User: The target is an ABM domain-containing protein from Alphaproteobacteria, with this sequence: MKTESIFRVDKFAVPAQSRDAFMARLQVTHKTLGAADGCVQNLVLEQVSGAGEFNVVTIVEWRDTAAYENARQAAQQRQKENGFDPQSYFRELGIKADLGNYTPMSEGFSSAL

The starting design is a 78-residue minibinder: SPLEALRRYLEQAKSQKVESFEEVVVIRATFLAIFRRAADEAIENGDSEAFAETLRLLGEFLPVLAEKIREAEEAQRQ

Computed backbone of the complex, before any changes:
């Protein structure tokens, strides 16, 4: 049985004065995520053009829902142990965040080869 | 408030065990970003007591940062 990938797509509007702190945190976070079992892709993207409000986008592809849930629970546990609250962090640094999980839509769209 | 956020982050940093210099960079950068916001707000409001408190918290943070650097050095040797 073929299982569907889960794409976690996070979009951030990061003010210039918060950029260093945010990028330092992303480096640690995405190093951990890239090493996790079931991580298929791990992309950290910076806006180079366009009118969109989000200047940083991260995309992590998980092999299936179980891999995603395991990684999510591990991340939540680390946050609890360190006293880290993402909502407070974003508010305190002036970061706007749009977080979501997606699955590929295959009907009517070309598959990558 | 930024000042309360700064106090809160300092306490979090004190208790956080680091295992790499990358984590020390995160702690330093985060503290300084919040510190800048708290200091800027105090200046904007003309609040000399709040500004003095941000400076006091910076003074508390410096030895904490030094300790995290030592922790990272020890972790790298293992």
């Amino acid at each position: 049985m073929k299982t569907e990938s889960i794409f976690r797509v996070d979009k951030f509007a990061v003010p210039a004065q918060s950029r260093d702190a945010f990028m330092a945190r992303l480096q640690v976070t995405h190093k951990t995520l890239g090493a996790a079992d079931g991580c298929v892709q791990n992309l950290v993207l910076e806006q180079v053009s366009g009118a969109g409000e989000f200047n940083v986008v991260t995309i992590v592809e998980w092999r299936d829902t179980a891999a995603y849930e395991n990684a999510r629970q591990a991340a939540q546990q680390r946050q609890k142990e360190n006293g880290f609250d993402p909502q407070s962090y974003f508010r305190e640094l002036g970061i706007k965040a749009d977080l979501g999980n997606y699955t590929p839509m295959s009907e009517g769209f070309s598959s990558a080869l | 408030s930024p000042l309360e956020a700064l106090r809160r982050y300092l306490e979090q940093a004190k208790s956080q065990k680091v295992e790499s210099f990358e984590e020390v960079v995160v702690i330093r950068a985060t503290f300084l970003a919040i510190f800048r916001r708290a200091a800027d707000e105090a200046i904007e409001n003309g609040d000399s007591e709040a500004f003095a408190e941000t400076l006091r918290l910076l003074g508390e943070f410096l030895p904490v940062l030094a300790e995290k650097i030592r922790e990272a050095e020890e972790a790298q040797r293992q």

How does it sit on the target?

Expert: It has no reliable predicted placement, so its contacts cannot be assigned. All the structures and binding outcomes here come from computed models of the complex, not from measurements.

User: What does V26I do, in the binder's second helix?

Expert: Val26 has no identifiable partner, and predicted binding is essentially unchanged. Isoleucine adds a little hydrophobic bulk, but the binder's position stays uncertain. The starting design remains the parent, on which each mutant is built until one improves on it.

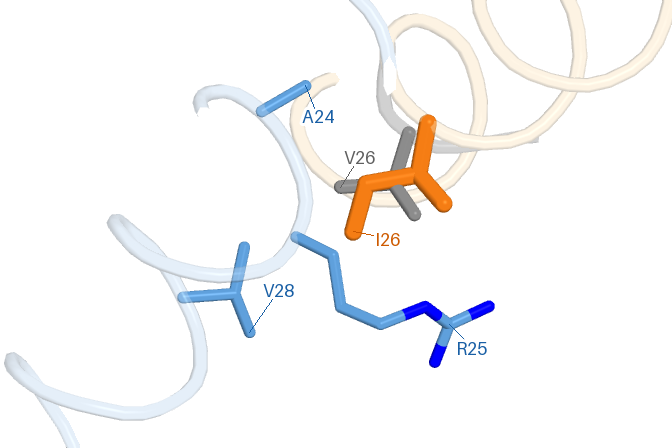
V26I is shown with the old side chain in gray, the new one in orange, and target Ala24, Arg25 and Val28 in blue. The close-ups each come from a single predicted structure, whose polar contacts are dashed; the text goes by what most predictions agree on, which may be fewer bonds.

User: And Q12Y, in the first helix?

Expert: Gln12 likewise has no assignable contact. The mutation is predicted to leave the complex about as stable as before. The aromatic ring brings no defined placement, and the parent stays.

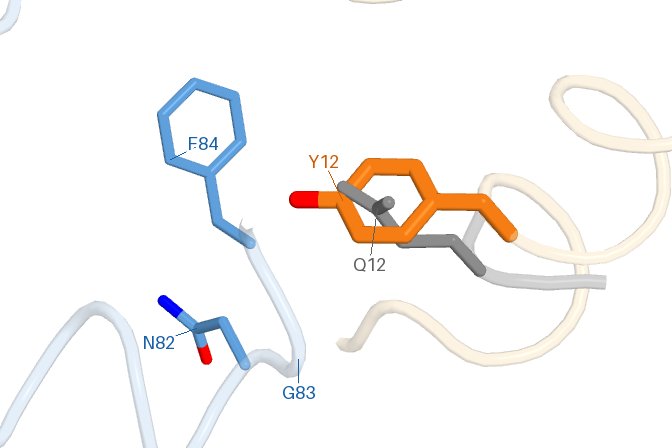
Q12Y is shown with target Asn82, Gly83 and Phe84.

User: What about V25I, in the second helix?

Expert: What Val25 touches is unknown in this parent, and predicted binding stays level. The slightly larger side chain leaves the docking unresolved, so valine is retained.

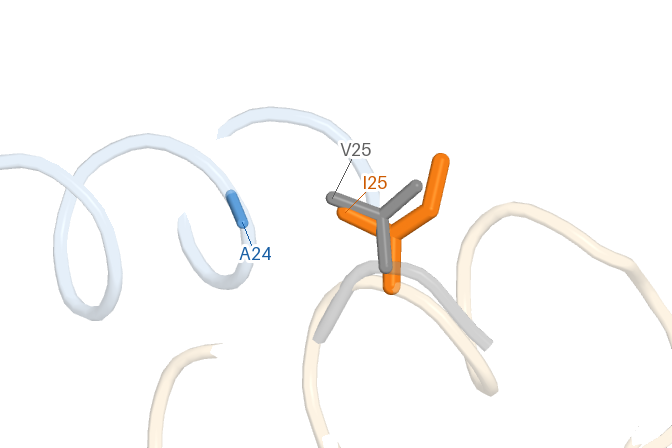
V25I appears beside target Ala24.

User: How does G59S fare, in the third helix?

Expert: Gly59 has no known partner either. The change is predicted to neither stabilize nor destabilize the complex appreciably. Serine generally suits a helix somewhat better than glycine, but this mutant still has no settled position and is set aside.

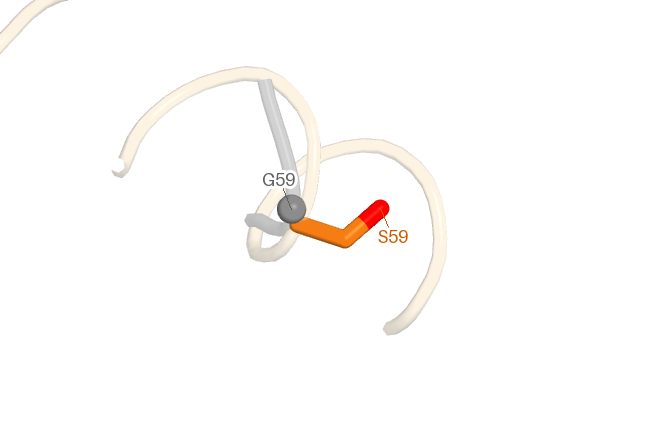
G59S is shown with no target residue near enough to draw.

User: What happens with R37I, in the second helix?

Expert: Arg37 cannot be placed against the target in the parent. Predicted binding is improved, and R37I is carried forward. The binder now takes a defined position, with Ile37 against target Leu93. A branched hydrocarbon probably suits that leucine better than a long, charged side chain does.

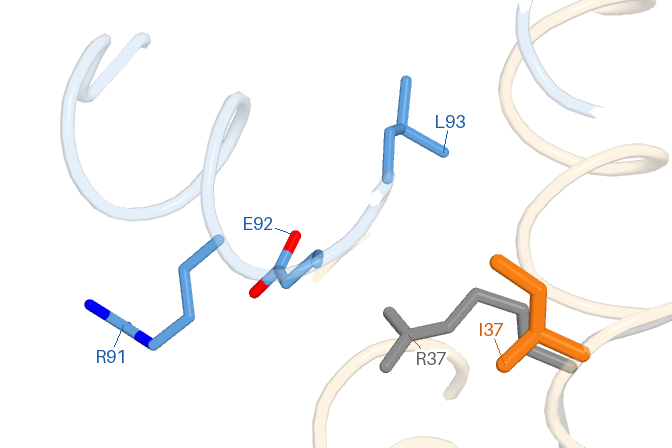
R37I is shown with target Arg91, Glu92 and Leu93.

User: What about Q16A/V25E/T30E?

Expert: Gln16, in a binder loop, rests against target Asn82. On the second helix, Val25 grazes target Ala24, and Thr30 only just reaches target Ala21, Arg25 and Tyr89. Together the mutations are predicted to stabilize the complex, and this mutant becomes the parent.

Ala16 has no persistent contact, and Glu25 still only grazes Ala24. Glu30 lies against Ala21 and Tyr89, forms a salt bridge with Arg25 and hydrogen-bonds to Tyr89. Its length and negative charge offer a plausible explanation, though the gain cannot be assigned to any one of the three mutations.

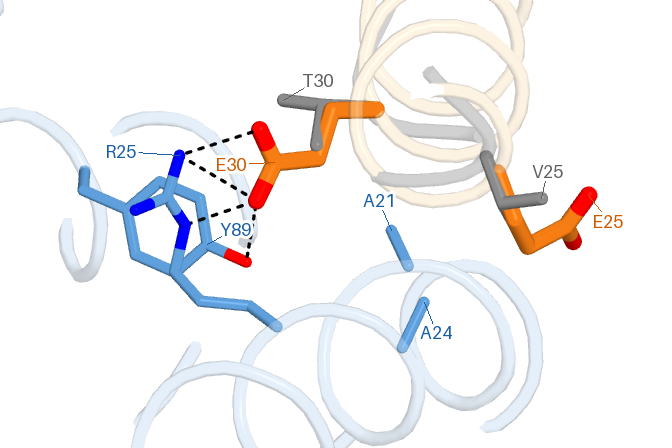
T30E and V25E are shown with target Ala21, Ala24, Arg25 and Tyr89.

User: And I34L, on the same helix?

Expert: Ile34 makes only glancing contact with target Leu93. With leucine, predicted binding is improved, so I34L joins the parent. Leu34 fits against both Glu92 and Leu93 of the target. Leucine is the same size as isoleucine but branches farther from the backbone, which probably puts its bulk nearer that surface. It also tends to favor helices.

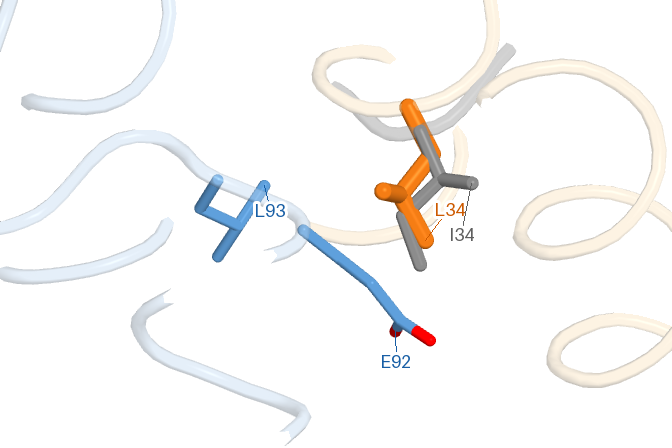
I34L appears with target Glu92 and Leu93.

User: What does E30D do?

Expert: The binder's Glu30 touches target Ala21 and Tyr89, with a salt bridge to Arg25 and a hydrogen bond to Tyr89. Shortening it is predicted to destabilize the complex greatly, so glutamate stays. Asp30 keeps the polar interactions and still lies against Tyr89, but loses Ala21. The charge alone seems insufficient: glutamate's extra methylene may provide both packing and a more comfortable reach to its partners.

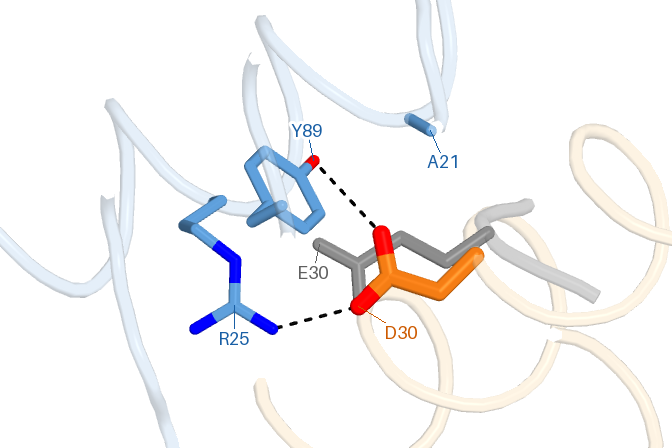
E30D is shown with target Ala21, Arg25 and Tyr89.

User: How about E22Q/A29V/A33Q, all on the second helix?

Expert: Glu22 brushes target Val28 and Lys31, Ala29 sits against target Ala21, and Ala33 lightly meets target Gln17, Ser18, Ala21 and Leu93. Predicted binding is sharply reduced, and the parent is kept.

Gln22 contacts Val28 and hydrogen-bonds to Lys31, Val29 stays on Ala21, and Gln33 lies against Gln17 and Ser18, hydrogen-bonding to the Gln17 backbone. Elsewhere, binder Gln12 gains contact with target Gly83, while binder Ile37 loses Leu93. Larger residues at 29 and 33 may shift the helix away from that hydrophobic contact, though their effects are not isolated.

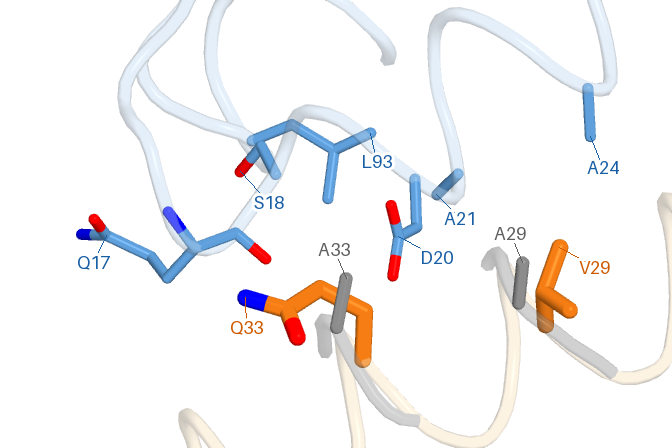
A33Q and A29V are shown with target Gln17, Ser18, Asp20, Ala21, Ala24 and Leu93.

User: What about A5N, in the first helix?

Expert: Ala5 rests on target Glu92. Predicted binding is about the same, and alanine stays. Asn5 meets the same residue, so its amide appears to add little.

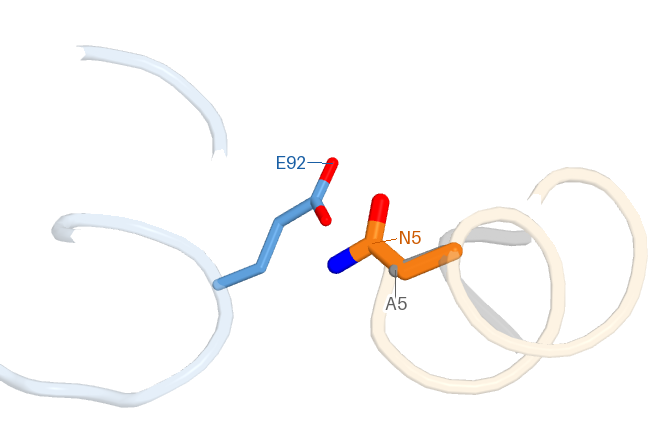
A5N appears beside target Glu92.

User: And E25R?

Expert: The binder's Glu25 only skims target Ala24. Reversing its charge is predicted to destabilize the complex, and the mutation is dropped. The new arginine also skims Ala24, while binder Arg36 gains contact with target Gln17, so the contacts do not explain the loss. One possibility is longer-range repulsion from the target's own Arg25 and Lys31.

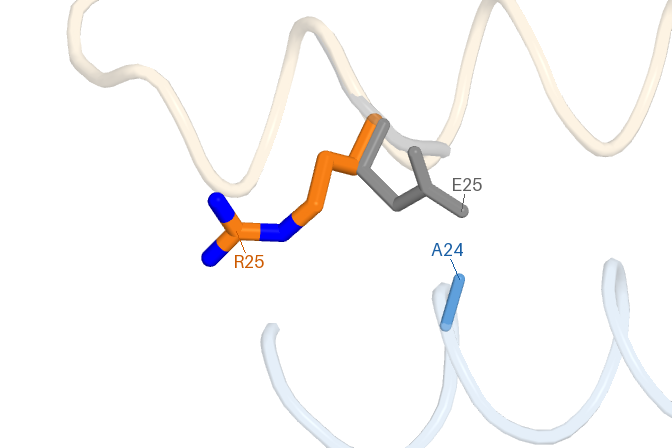
E25R is shown with target Ala24.

User: What happens with A5S/E23M/A33S?

Expert: Ala5 lies against target Glu92, and Glu23, on the second helix, against target Val28. Ala33 has faint contacts with target Gln17, Ser18, Ala21 and Leu93. Predicted binding is reduced, so none of these is kept.

Ser5 adds a hydrogen bond to its Glu92 contact, Met23 stays on Val28, and Ser33 hydrogen-bonds to the Gln17 backbone. Binder Ala29 also picks up target Asp20. The new hydrogen bonds may not repay the cost of taking polar groups out of water, but the responsible mutation is unclear.

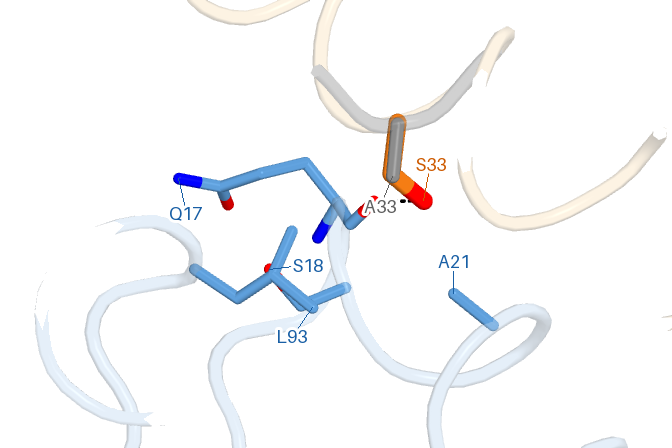
A33S is shown with target Gln17, Ser18, Ala21 and Leu93.

User: How does E22R/E25F/R36E fare?

Expert: These second-helix residues touch the target only lightly: Glu22 at Val28 and Lys31, Glu25 at Ala24, and Arg36 at Gln17. The combination is predicted to destabilize the complex strongly, and the parent stands.

Arg22 hydrogen-bonds to target Gln27 and leans on Val28, Phe25 finds no lasting partner, and Glu36 still just reaches Gln17. These contacts do not account for so large a loss. Removing negative charge near the target's basic residues may contribute.

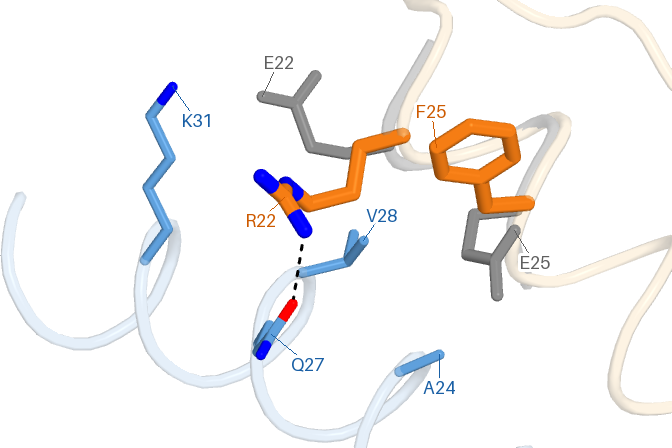
E22R and E25F appear with target Ala24, Gln27, Val28 and Lys31.

User: What does E30L do?

Expert: Glu30 pairs with target Arg25, hydrogen-bonds to target Tyr89, and lies against that tyrosine and Ala21. With leucine, predicted binding is reduced, so the parent keeps glutamate.

Leu30 contacts target Ala21, Pro86 and Leu93. Binder Ala5 and Arg8 now meet Tyr89, and binder Tyr9 gains a backbone hydrogen bond with it, while binder Leu34 loses target Glu92. Hydrophobic packing seems to compensate only partly for the lost polar interactions. Keeping Ala21 may help explain why leucine costs less than aspartate.

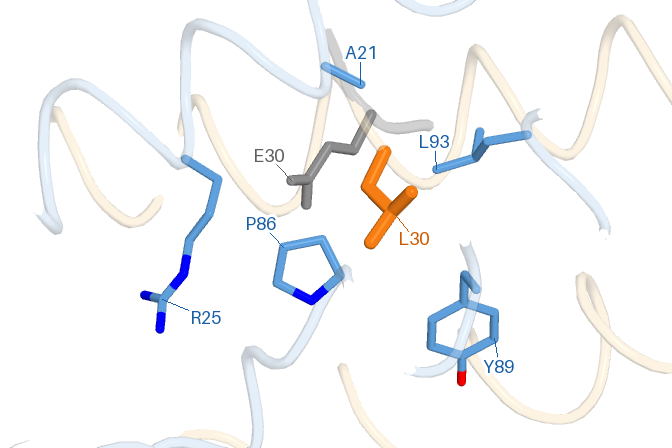
E30L is shown with target Ala21, Arg25, Pro86, Tyr89 and Leu93.

User: And A5T?

Expert: Ala5 sits on target Glu92. Predicted binding is effectively unchanged, and the mutation is not adopted. Thr5 touches target Tyr89 and Glu92 and hydrogen-bonds to the latter. Binder Pro2 gains Glu92, and binder Tyr9 gains target Phe84 and Tyr89, but binder Arg8 loses its salt bridge to Glu92. The gains and the loss may cancel.

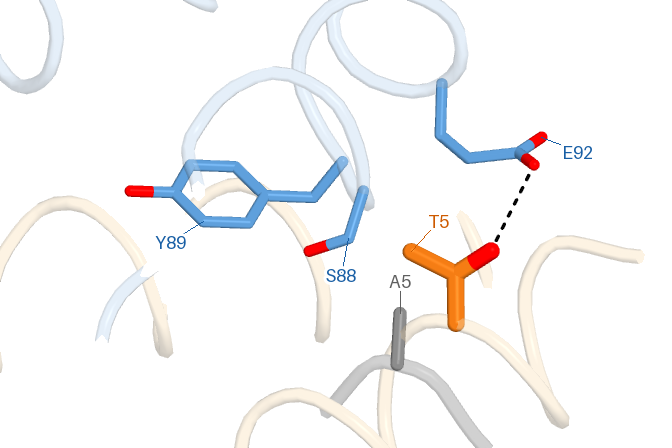
A5T appears with target Ser88, Tyr89 and Glu92.

User: What about Q12R/E25V/I37R?

Expert: Gln12 grazes target Gly83, Glu25 grazes target Ala24, and Ile37 nestles against target Gln17 and Leu93. Predicted binding is greatly reduced, leaving the parent in place.

Arg12 and Val25 keep the same faint contacts. Arg37 lies along target Glu92 and Leu93 and hydrogen-bonds to the Glu92 backbone, but loses Gln17. The result agrees with the preference for isoleucine seen with R37I alone, although the other mutations may share the cost.

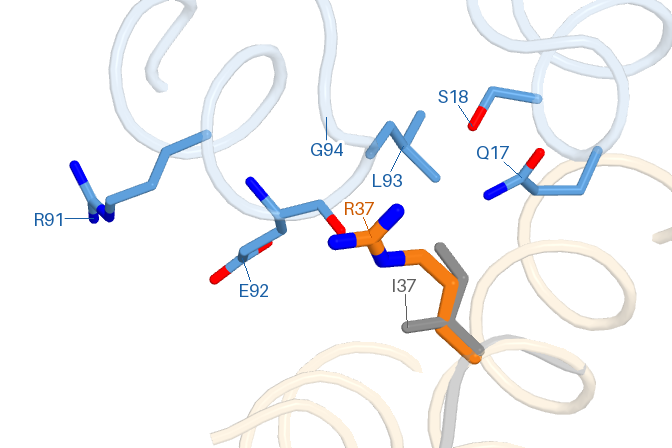
I37R is shown with target Gln17, Ser18, Arg91, Glu92, Leu93 and Gly94.

User: What happens with V26S?

Expert: In this parent, Val26 is tucked against target Ala24, Arg25 and Val28. Serine is predicted to destabilize the complex severely, so valine stays. The mutant can no longer be placed reliably. A small polar side chain probably cannot replace valine's hydrophobic contact with that patch.

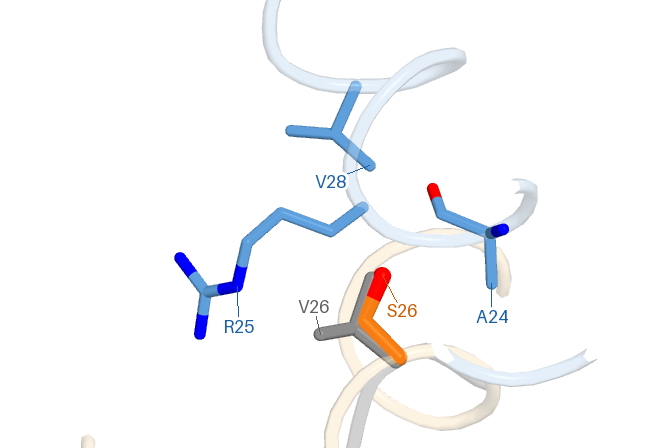
V26S is laid onto the parent's pose, with target Ala24, Arg25 and Val28.

User: Which design comes out best overall?

Expert: It is the one carrying Q16A/V25E/T30E/I34L/R37I, whose predicted binding is greatly improved over the start and whose interface is modeled with confidence.

Its sequence is: SPLEALRRYLEQAKSAKVESFEEVEVIRAEFLALFRIAADEAIENGDSEAFAETLRLLGEFLPVLAEKIREAEEAQRQ

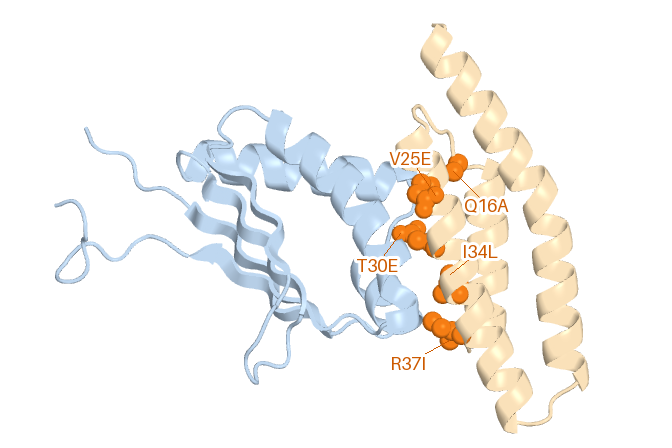
The whole final complex is shown with the target in pale blue, the binder in pale orange, and side chains that differ from the start as orange spheres.

User: What does this target want from a binder?

Expert: The predictions favor an interface carried mainly by the binder's second helix, with hydrophobic side chains flanking a glutamate. Val26 covers target Ala24, Arg25 and Val28, Leu34 meets target Glu92 and Leu93, and Ile37 meets target Gln17 and Leu93. Between them, Glu30 appears to need both its length and its charge to engage target Ala21, Arg25 and Tyr89.

Around this core, binder Glu23 rests on target Val28 and Ala29 on target Ala21, while Ala5 and Arg8 meet target Glu92, the arginine through a salt bridge. Position 5 also tolerates asparagine or threonine.

The predictions argue against serine at binder position 26, aspartate or leucine at 30, and arginine at 25 or 37, and they prefer leucine to isoleucine at 34. More tentatively, since the evidence comes from combined mutations, they favor keeping positions 29 and 33 as small, nonpolar alanines and position 22 acidic, even when a replacement offers a new hydrogen bond.